# Nanobody design against a Rhizobiaceae DUF6894 domain-containing protein

Target, a DUF6894 domain-containing protein from Rhizobiaceae: MTRYFFHICSRAERIEDREGADFNTLNAALDDARLAAREILAEDVRKGQVDETRMFEIVDESGRLVARMPFSDAIN

Starting nanobody (both chains are numbered sequentially, with no antibody scheme): QVQLVESGGGLVQAGGSLRLSCAASGATFSIDLMTWFRQAPGKEREFVAAVNLEFGSTTYLPSVKGRFTISRDNAKNTVYLQMSSLKPEDTAVYYCGGVEANKVTNIEDSEYWGQGTQVTVSS

Backbone model:
Amino acid sequence: MTRYFFHICSRAERIEDREGADFNTLNAALDDARLAAREILAEDVRKGQVDETRMFEIVDESGRLVARMPFSDAIN
Amino acid sequence: QVQLVESGGGLVQAGGSLRLSCAASGATFSIDLMTWFRQAPGKEREFVAAVNLEFGSTTYLPSVKGRFTISRDNAKNTVYLQMSSLKPEDTAVYYCGGVEANKVTNIEDSEYWGQGTQVTVSS
């Protein structure tokens, strides 16, 4: 189990994930990020303000950037 | 194809400063993230810093945050790592990496890497 943090990045801001979540593998963390991006986009649609150009920057508990996942990947 | 060339490494006393450069050439429009990694003798390669070329956002290894600054010059397709308050433990070969736009990427498996530049910090 490794703790990963899922920061949301856009042109306007970086929203930091201060809690994180534990996964056995980076691929499992990426799968969860894809599902989370879908949920965020769905909520944005309900609010009438969608920005699908955002991405997750995934950082491990050592502070290392280990992956990134564009929100657009979640809906393709 | 994208080629990355690092420069600016050298020998510096503890507390000193260096600026590393990473010049990108070729199909540079295909890259939206540039990174710095380092590898000290007998250690695994370690993430240092990254800059998102679309958003301008930056990420730093906690042990270098406040001492190192990653920046870019879009006109020159060049990314810099300004290093200050250098410590002997910062001694390593520093590598520049590049990540293709709009890809889900494990950044340690970045498609493009430079050859590295040696930074040595003496006490």
């Amino acid at each position: 189990m490794t703790r990963y943090f899922f920061h949301i990045c856009s042109r306007a801001e970086r929203i930091e994930d201060r809690e994180g979540a534990d996964f056995n593998t980076l691929n499992a963390a990426l799968d969860d990020a894809r599902l989370a991006a879908r949920e965020i986009l769905a909520e944005d649609v309900r609010k009438g303000q969608v920005d699908e150009t955002r991405m997750f920057e995934i950082v491990d508990e050592s502070g290392r950037l280990v992956a990134r996942m564009p929100f657009s990947d979640a809906i393709n | 194809q994208v080629q990355l060339v690092e420069s600016g490494g050298g020998l510096v006393q503890a507390g000193g400063s260096l600026r590393l450069s990473c010049a990108a050439s070729g199909a540079t429009f295909s890259i939206d993230l540039m990174t710095w990694f380092r590898q000290a003798p007998g250690k695994e390669r370690e993430f240092v810093a990254a800059v998102n070329l679309e958003f301008g956002s930056t990420t730093y290894l906690p042990s270098v945050k406040g001492r190192f600054t990653i920046s870019r010059d879009n006109a020159k397709n060049t990314v810099y790592l300004q290093m200050s308050s250098l410590k002997p433990e910062d001694t390593a070969v520093y590598y520049c990496g590049g990540v293709e736009a709009n890809k889900v990427t494990n950044i340690e498996d970045s498609e493009y890497w430079g050859q590295g530049t040696q930074v040595t910090v003496s006490s």

All structures and outcomes here come from model predictions, and none has been measured experimentally.

## Candidate 1: p.Phe55Leu

The predicted affinity class for p.Phe55Leu is unaltered. Binder Phe55, in CDR2, rests against target Cys9, Ser10, Arg11 and Met55. Leucine keeps the hydrophobic character without the ring, but the variant cannot be placed reliably on the target, so its contacts are unknown. The starting design remains the running best.

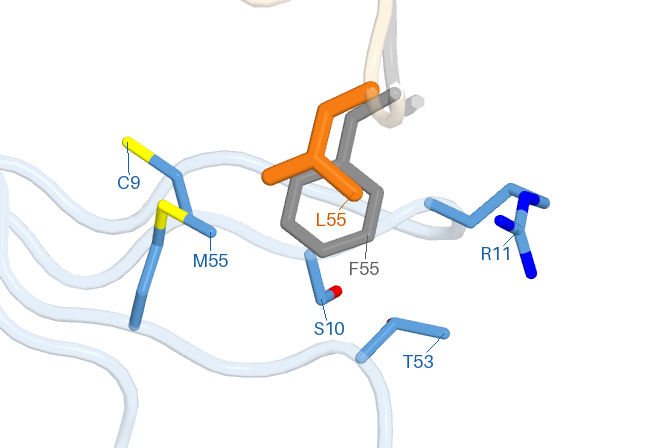
Binder p.Phe55Leu beside target Cys9, Ser10, Arg11, Thr53 and Met55, with the old side chain gray, the new one orange and target residues blue. Only one of the repeated predictions is pictured each time, with dashes for its possible hydrogen bonds; the discussion ignores those that don't recur across predictions.

## Candidate 2: p.Ala101Lys

Computationally, the binder carrying p.Ala101Lys binds comparably to the running best. Binder Ala101, in CDR3, only grazes target Arg68. Lysine brings a positive charge near that arginine, but the modelled complex is too uncertain to show where it settles. The mutation is not kept.

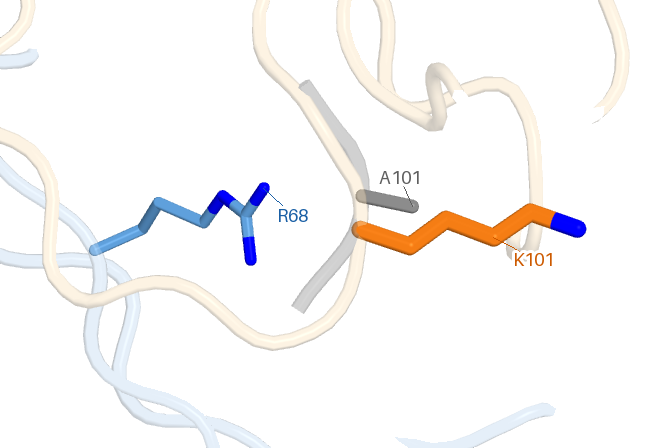
Binder p.Ala101Lys near target Arg68.

## Candidate 3: p.Thr105Val

In summary, p.Thr105Val is predicted to be a neutral change. Binder Thr105, in CDR3, forms a backbone-to-backbone hydrogen bond with Arg68 on a target strand. Valine has nearly the same shape and could in principle keep that bond, although no dependable binding geometry confirms it. Threonine stays.

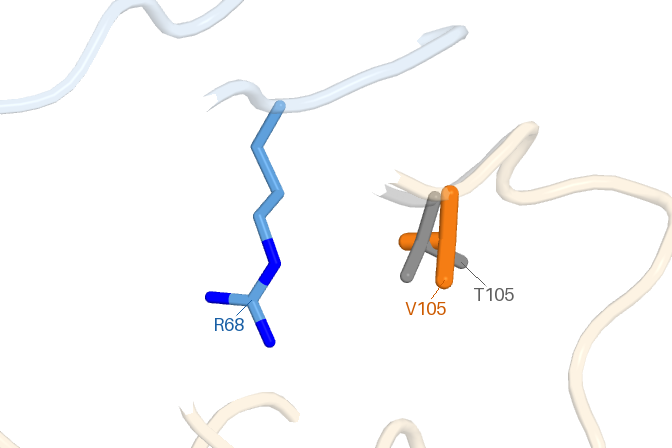
Binder p.Thr105Val beside target Arg68.

## Candidate 4: p.Asn102Tyr

For the modelled complex, p.Asn102Tyr is an affinity-neutral change. Binder Asn102, in CDR3, lightly brushes target Arg68 and Pro70, and the much larger tyrosine does no more. The position appears to be peripheral, with room for a ring but little to offer it. The starting design is still the running best.

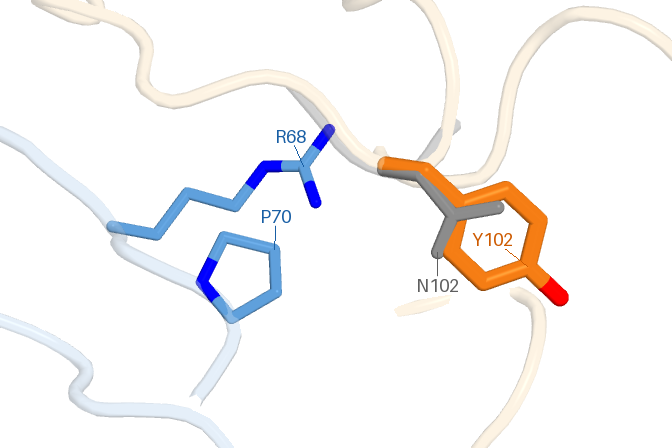
Binder p.Asn102Tyr near target Arg68 and Pro70.

## Candidate 5: p.Val104Thr

The predicted affinity class for p.Val104Thr is greatly improved. Binder Val104, in CDR3, lies against target Leu30, Met69 and Asp73. Threonine keeps the contacts with Leu30 and Met69 and hydrogen bonds to Asp73 through both its side chain and its backbone.

The likely explanation is that this site is partly greasy and partly polar. Valine offers only methyl groups to the aspartate's carboxylate, whereas threonine supplies a hydroxyl and retains a methyl for the hydrophobic neighbours. This design becomes the running best.

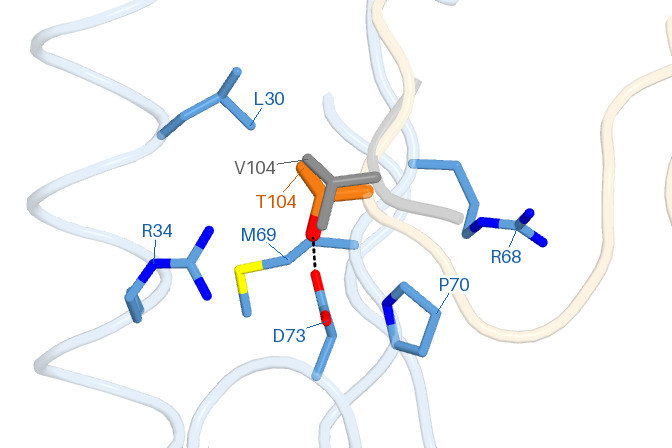
Binder p.Val104Thr among target Leu30, Arg34, Arg68, Met69, Pro70 and Asp73.

## Candidate 6: p.Asn52Ala

Computationally, the binder carrying p.Asn52Ala binds much less favorably than the running best. Binder Asn52, in CDR2, has only glancing contact with target Met55 and Glu57, and alanine makes no lasting contact at all.

Other positions also shift. In the binder's framework, Phe47 loses target Arg64 and Leu65, and Pro62 loses target Ser62, while Thr59 in CDR2 gains contact with Leu65. The asparagine may therefore help set how CDR2 and the nearby framework meet the target. The mutation is discarded.

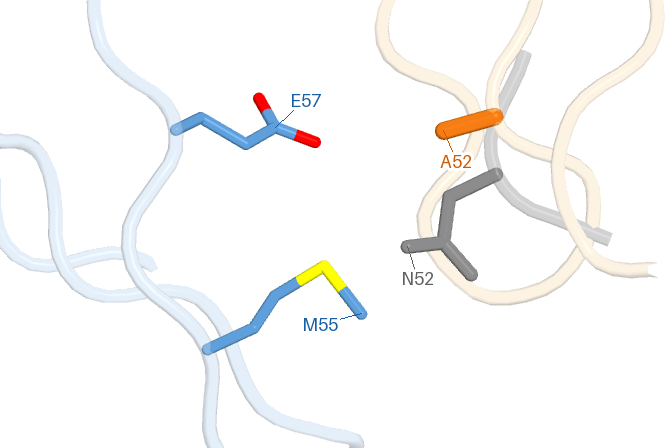
Binder p.Asn52Ala near target Met55 and Glu57.

## Candidate 7: p.Asn52Thr

In summary, p.Asn52Thr is a predicted setback, though a smaller one than alanine. Threonine skims target Glu57 and Arg68, where asparagine skims Met55 and Glu57. Binder Ser57 gains a hydrogen bond to target Glu57, binder Asp32 settles against target Arg68, and the backbone of binder Ala101 hydrogen bonds to the same arginine.

However, binder Phe47 and Pro62 lose the same contacts as with alanine. This shared loss suggests that Asn52 supports the framework's fit in a way that a smaller polar residue cannot reproduce. Asparagine is retained.

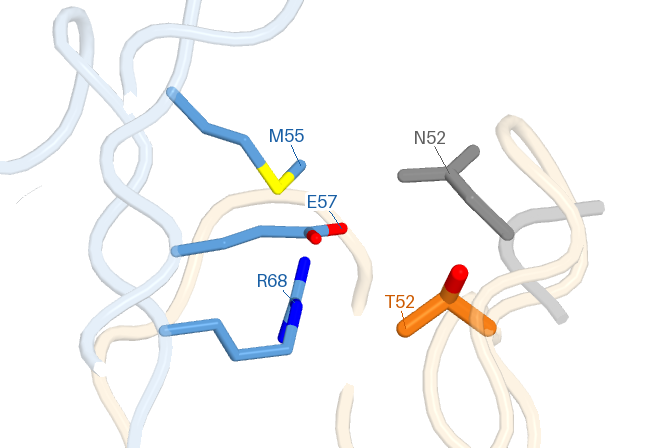
Binder p.Asn52Thr near target Met55, Glu57 and Arg68.

## Candidate 8: p.Ile107Leu

For the modelled complex, p.Ile107Leu is an affinity-enhancing change. Binder Ile107, in CDR3, lies along target Leu65, Val66 and Ala67, and its backbone pairs with that of Val66. Leucine preserves the pairing and the contacts with Leu65 and Val66, but gives up Ala67. Elsewhere, binder Thr59 gains a hydrogen bond to target Glu57, while binder Phe55 loses target Cys9 and binder Pro62 loses target Ser62.

These contacts do not clearly explain the gain. Leucine branches farther from the backbone and may simply sit more comfortably here. The running best now carries p.Val104Thr/p.Ile107Leu.

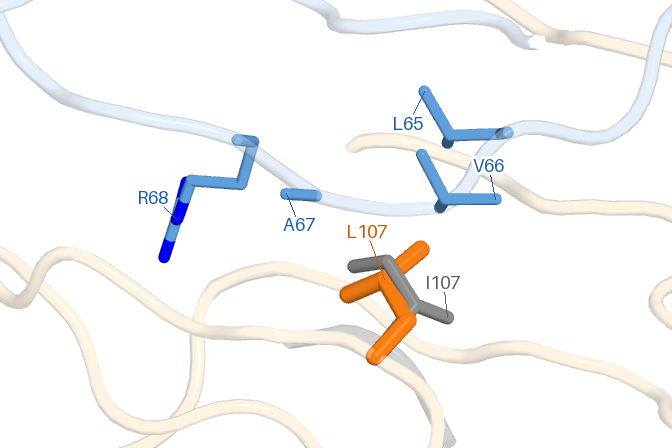
Binder p.Ile107Leu alongside target Leu65, Val66, Ala67 and Arg68.

## Candidate 9: p.Thr105His

The predicted affinity class for p.Thr105His is severely compromised. The backbone hydrogen bond to target Arg68 survives, and binder Leu107 even gains contact with target Ala67, so the contacts do not account for the drop. One possibility is that a compact, beta-branched residue favors the extended backbone needed to pair with the target strand. That would fit the neutral result for valine in candidate 3, although its structure is uncertain. Threonine stays.

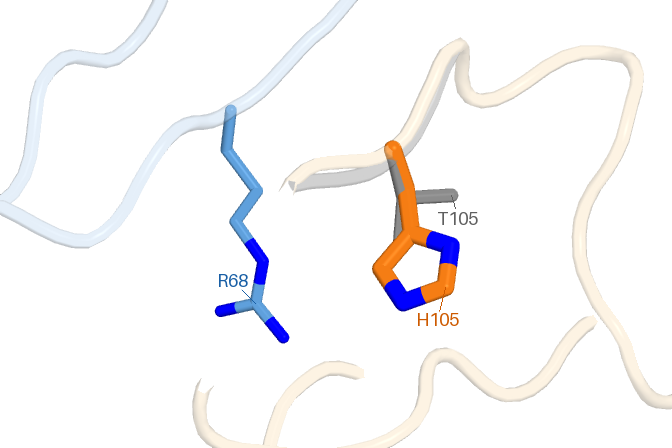
Binder p.Thr105His beside target Arg68.

## Candidate 10: p.Thr59Lys/p.Thr105Met/p.Asn106Tyr

Computationally, the binder carrying p.Thr59Lys/p.Thr105Met/p.Asn106Tyr binds far less favorably than the running best. Before the mutations, binder Thr59 hydrogen bonds to target Glu57, binder Thr105 pairs with the backbone of target Arg68, and binder Asn106, in CDR3, touches Leu26 on a target helix.

All three replacements are larger, and the variant has no trustworthy modelled arrangement. Losing the beta branch at position 105 echoes candidate 9, but no single mutation can be blamed. None is carried forward.

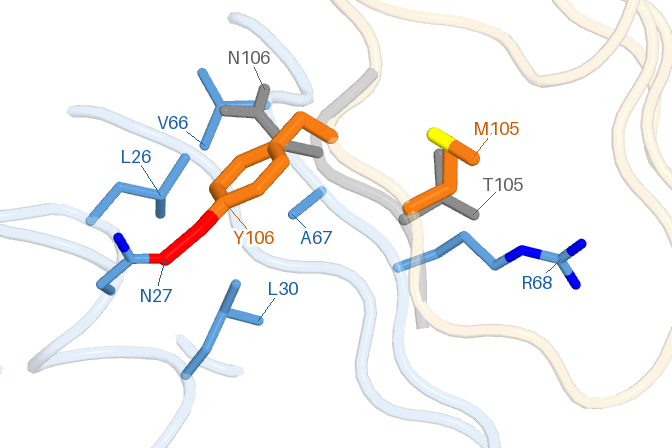
Binder p.Thr105Met and p.Asn106Tyr with target Leu26, Asn27, Leu30, Val66, Ala67 and Arg68.

## Candidate 11: p.Phe55Glu/p.Lys103Ser/p.Leu107Phe

In summary, p.Phe55Glu/p.Lys103Ser/p.Leu107Phe is a major predicted setback. In the running best, binder Phe55 covers target Ser10, Arg11, Thr53 and Met55. The backbone of binder Lys103, in CDR3, hydrogen bonds to target Arg68, and binder Leu107 lies against target Leu65 and Val66.

The variant's position on the target is unresolved. A charge in place of the hydrophobic ring at 55, or a bulky ring at 107, could each be costly, but these effects cannot be separated from each other or from the serine. The running best is unchanged.

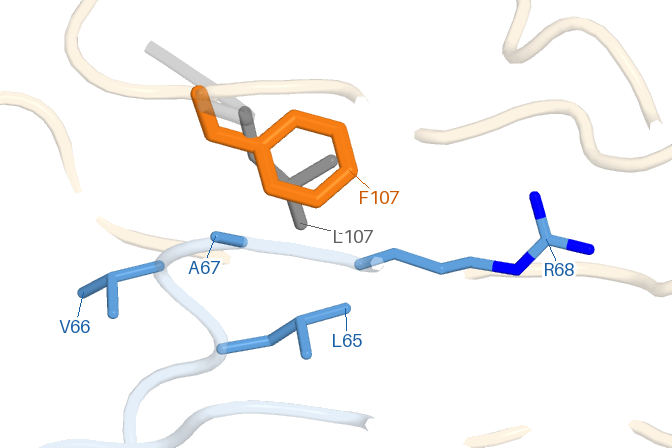
Binder p.Leu107Phe alongside target Leu65, Val66, Ala67 and Arg68.

## Candidate 12: p.Phe55Leu/p.Asn102Gly/p.Asn106Glu

For the modelled complex, p.Phe55Leu/p.Asn102Gly/p.Asn106Glu is an affinity-enhancing change. Binder Leu55 keeps the phenylalanine's contacts with target Ser10, Arg11 and Met55, and trades Thr53 for Cys9. Binder Gly102 stays marginal, brushing target Pro70 and Asp73 but no longer Arg68. Binder Glu106 keeps target Leu26 and also reaches Leu30, which binder Thr104 ceases to touch.

Glutamate's longer chain may span the helix leucines better, and glycine may ease the CDR3 backbone. Neither is tested alone, and p.Phe55Leu by itself is neutral in the starting design, so the gain belongs to the set. All three mutations enter the running best.

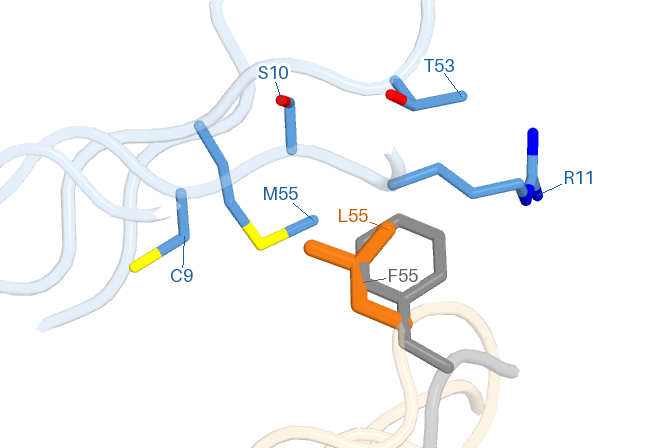
Binder p.Phe55Leu beside target Cys9, Ser10, Arg11, Thr53 and Met55.

## Candidate 13: p.Glu54Asp

The predicted affinity class for p.Glu54Asp is unaltered. Binder Glu54, in CDR2, forms a salt bridge with Arg11 in a target loop. The shorter aspartate loses the bridge and makes a backbone hydrogen bond to Arg11 instead. Either the interactions roughly offset each other or the bridge contributes little. Glutamate is retained.

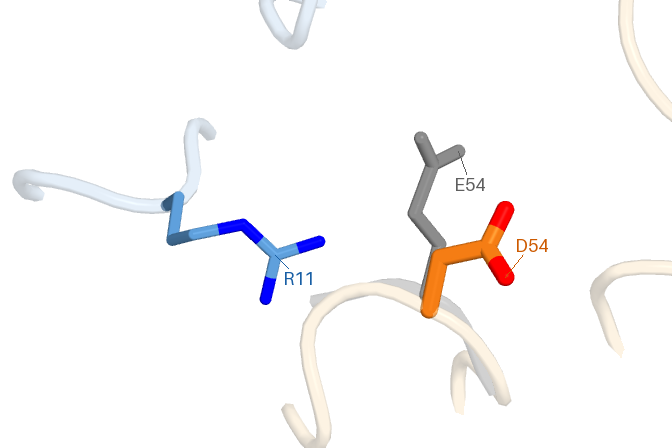
Binder p.Glu54Asp beside target Arg11.

## Candidate 14: p.Ser110Gln

Computationally, the binder carrying p.Ser110Gln binds much less favorably than the running best. Binder Ser110, in CDR3, has no persistent contact with the target, and the glutamine variant yields no reliable complex. Contacts offer no explanation, although the small serine may help CDR3 hold its shape. The mutation is not kept.

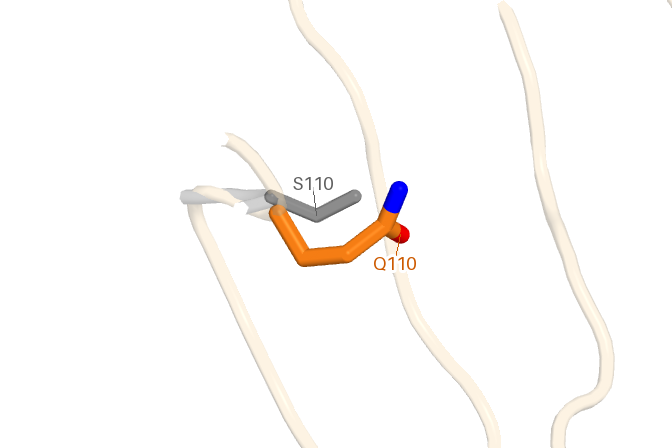
Binder p.Ser110Gln laid onto the earlier design's pose, with no target residue close enough to draw.

## Candidate 15: p.Thr104Val

In summary, p.Thr104Val is a large predicted setback. Restoring valine keeps target Met69 and regains target Leu30, but the side-chain and backbone hydrogen bonds to target Asp73 give way to simple contact. This mirrors candidate 5 in a different background and strengthens the inference that the hydroxyl is what matters. Threonine stays.

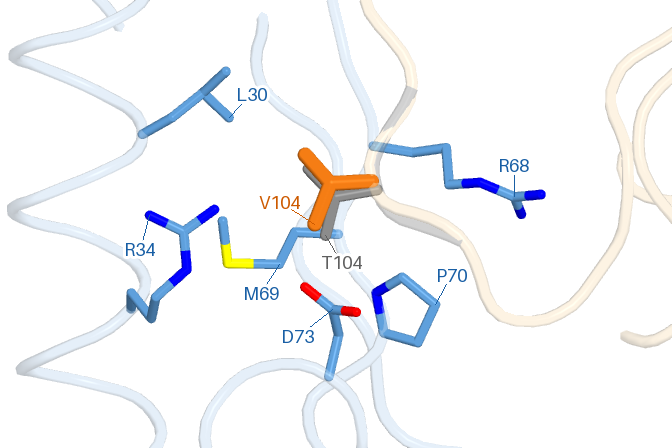
Binder p.Thr104Val among target Leu30, Arg34, Arg68, Met69, Pro70 and Asp73.

## Candidate 16: p.Ala101Lys

For the modelled complex, p.Ala101Lys is an affinity-neutral change, as in candidate 2. This time its contacts can be read, and lysine, like alanine, only grazes target Arg68. Binder Glu54 loses its salt bridge to target Arg11 with no evident cost, consistent with candidate 13. Alanine is retained.

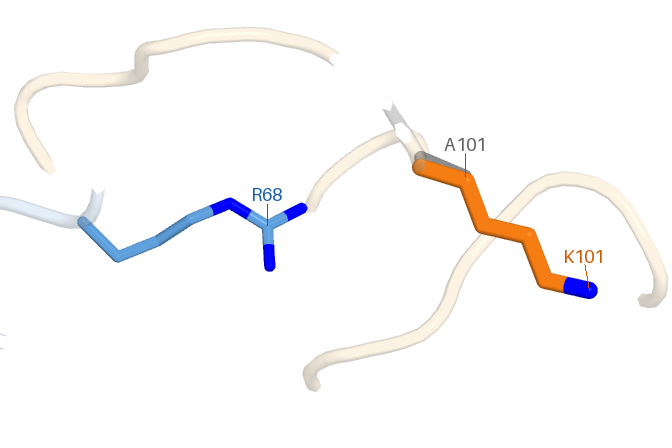
Binder p.Ala101Lys near target Arg68.

## The final design

Candidate 12 is the best design overall. It carries p.Phe55Leu/p.Asn102Gly/p.Val104Thr/p.Asn106Glu/p.Ile107Leu, has a confidently modelled interface, and is predicted to bind far better than the starting nanobody.

Final sequence: QVQLVESGGGLVQAGGSLRLSCAASGATFSIDLMTWFRQAPGKEREFVAAVNLELGSTTYLPSVKGRFTISRDNAKNTVYLQMSSLKPEDTAVYYCGGVEAGKTTELEDSEYWGQGTQVTVSS

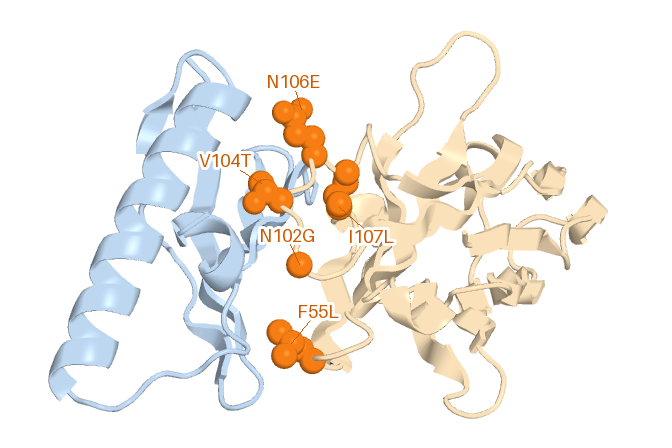
The whole final complex, with the target pale blue, the binder pale orange and side chains that differ from the start as orange spheres.

## What this target wants from a binder

The predictions favor a CDR3 that runs along the target strand, with binder positions 105 and 107 pairing backbone to backbone with target Arg68 and Val66. Arg68 also engages the backbones of binder Glu100 and Lys103 and forms a salt bridge with binder Asp32 in CDR1. The clearest side-chain preference is threonine at binder position 104, which hydrogen bonds to target Asp73 while touching Met69. Position 105 appears to suit a compact, beta-branched residue, and position 107 favors leucine over isoleucine against target Leu65 and Val66. Glu106, beside target Leu26 and Leu30, is supported only in combination with Leu55 and Gly102.

In CDR2, the predictions favor asparagine at 52 and accept leucine or phenylalanine at 55, next to target Met55. Binder Asn52 seems to help framework Phe47 stay against target Arg64 and Leu65. Binder Glu46, Leu61 and Pro62 also meet that target loop, though none of these framework positions is varied. Binder positions 54, 101 and 102 tolerate the substitutions tried.

The modelled results argue against valine at 104, histidine at 105, alanine or threonine at 52, and glutamine at 110. Positions 52 and 110 show that a residue with little or no target contact can still be costly to change.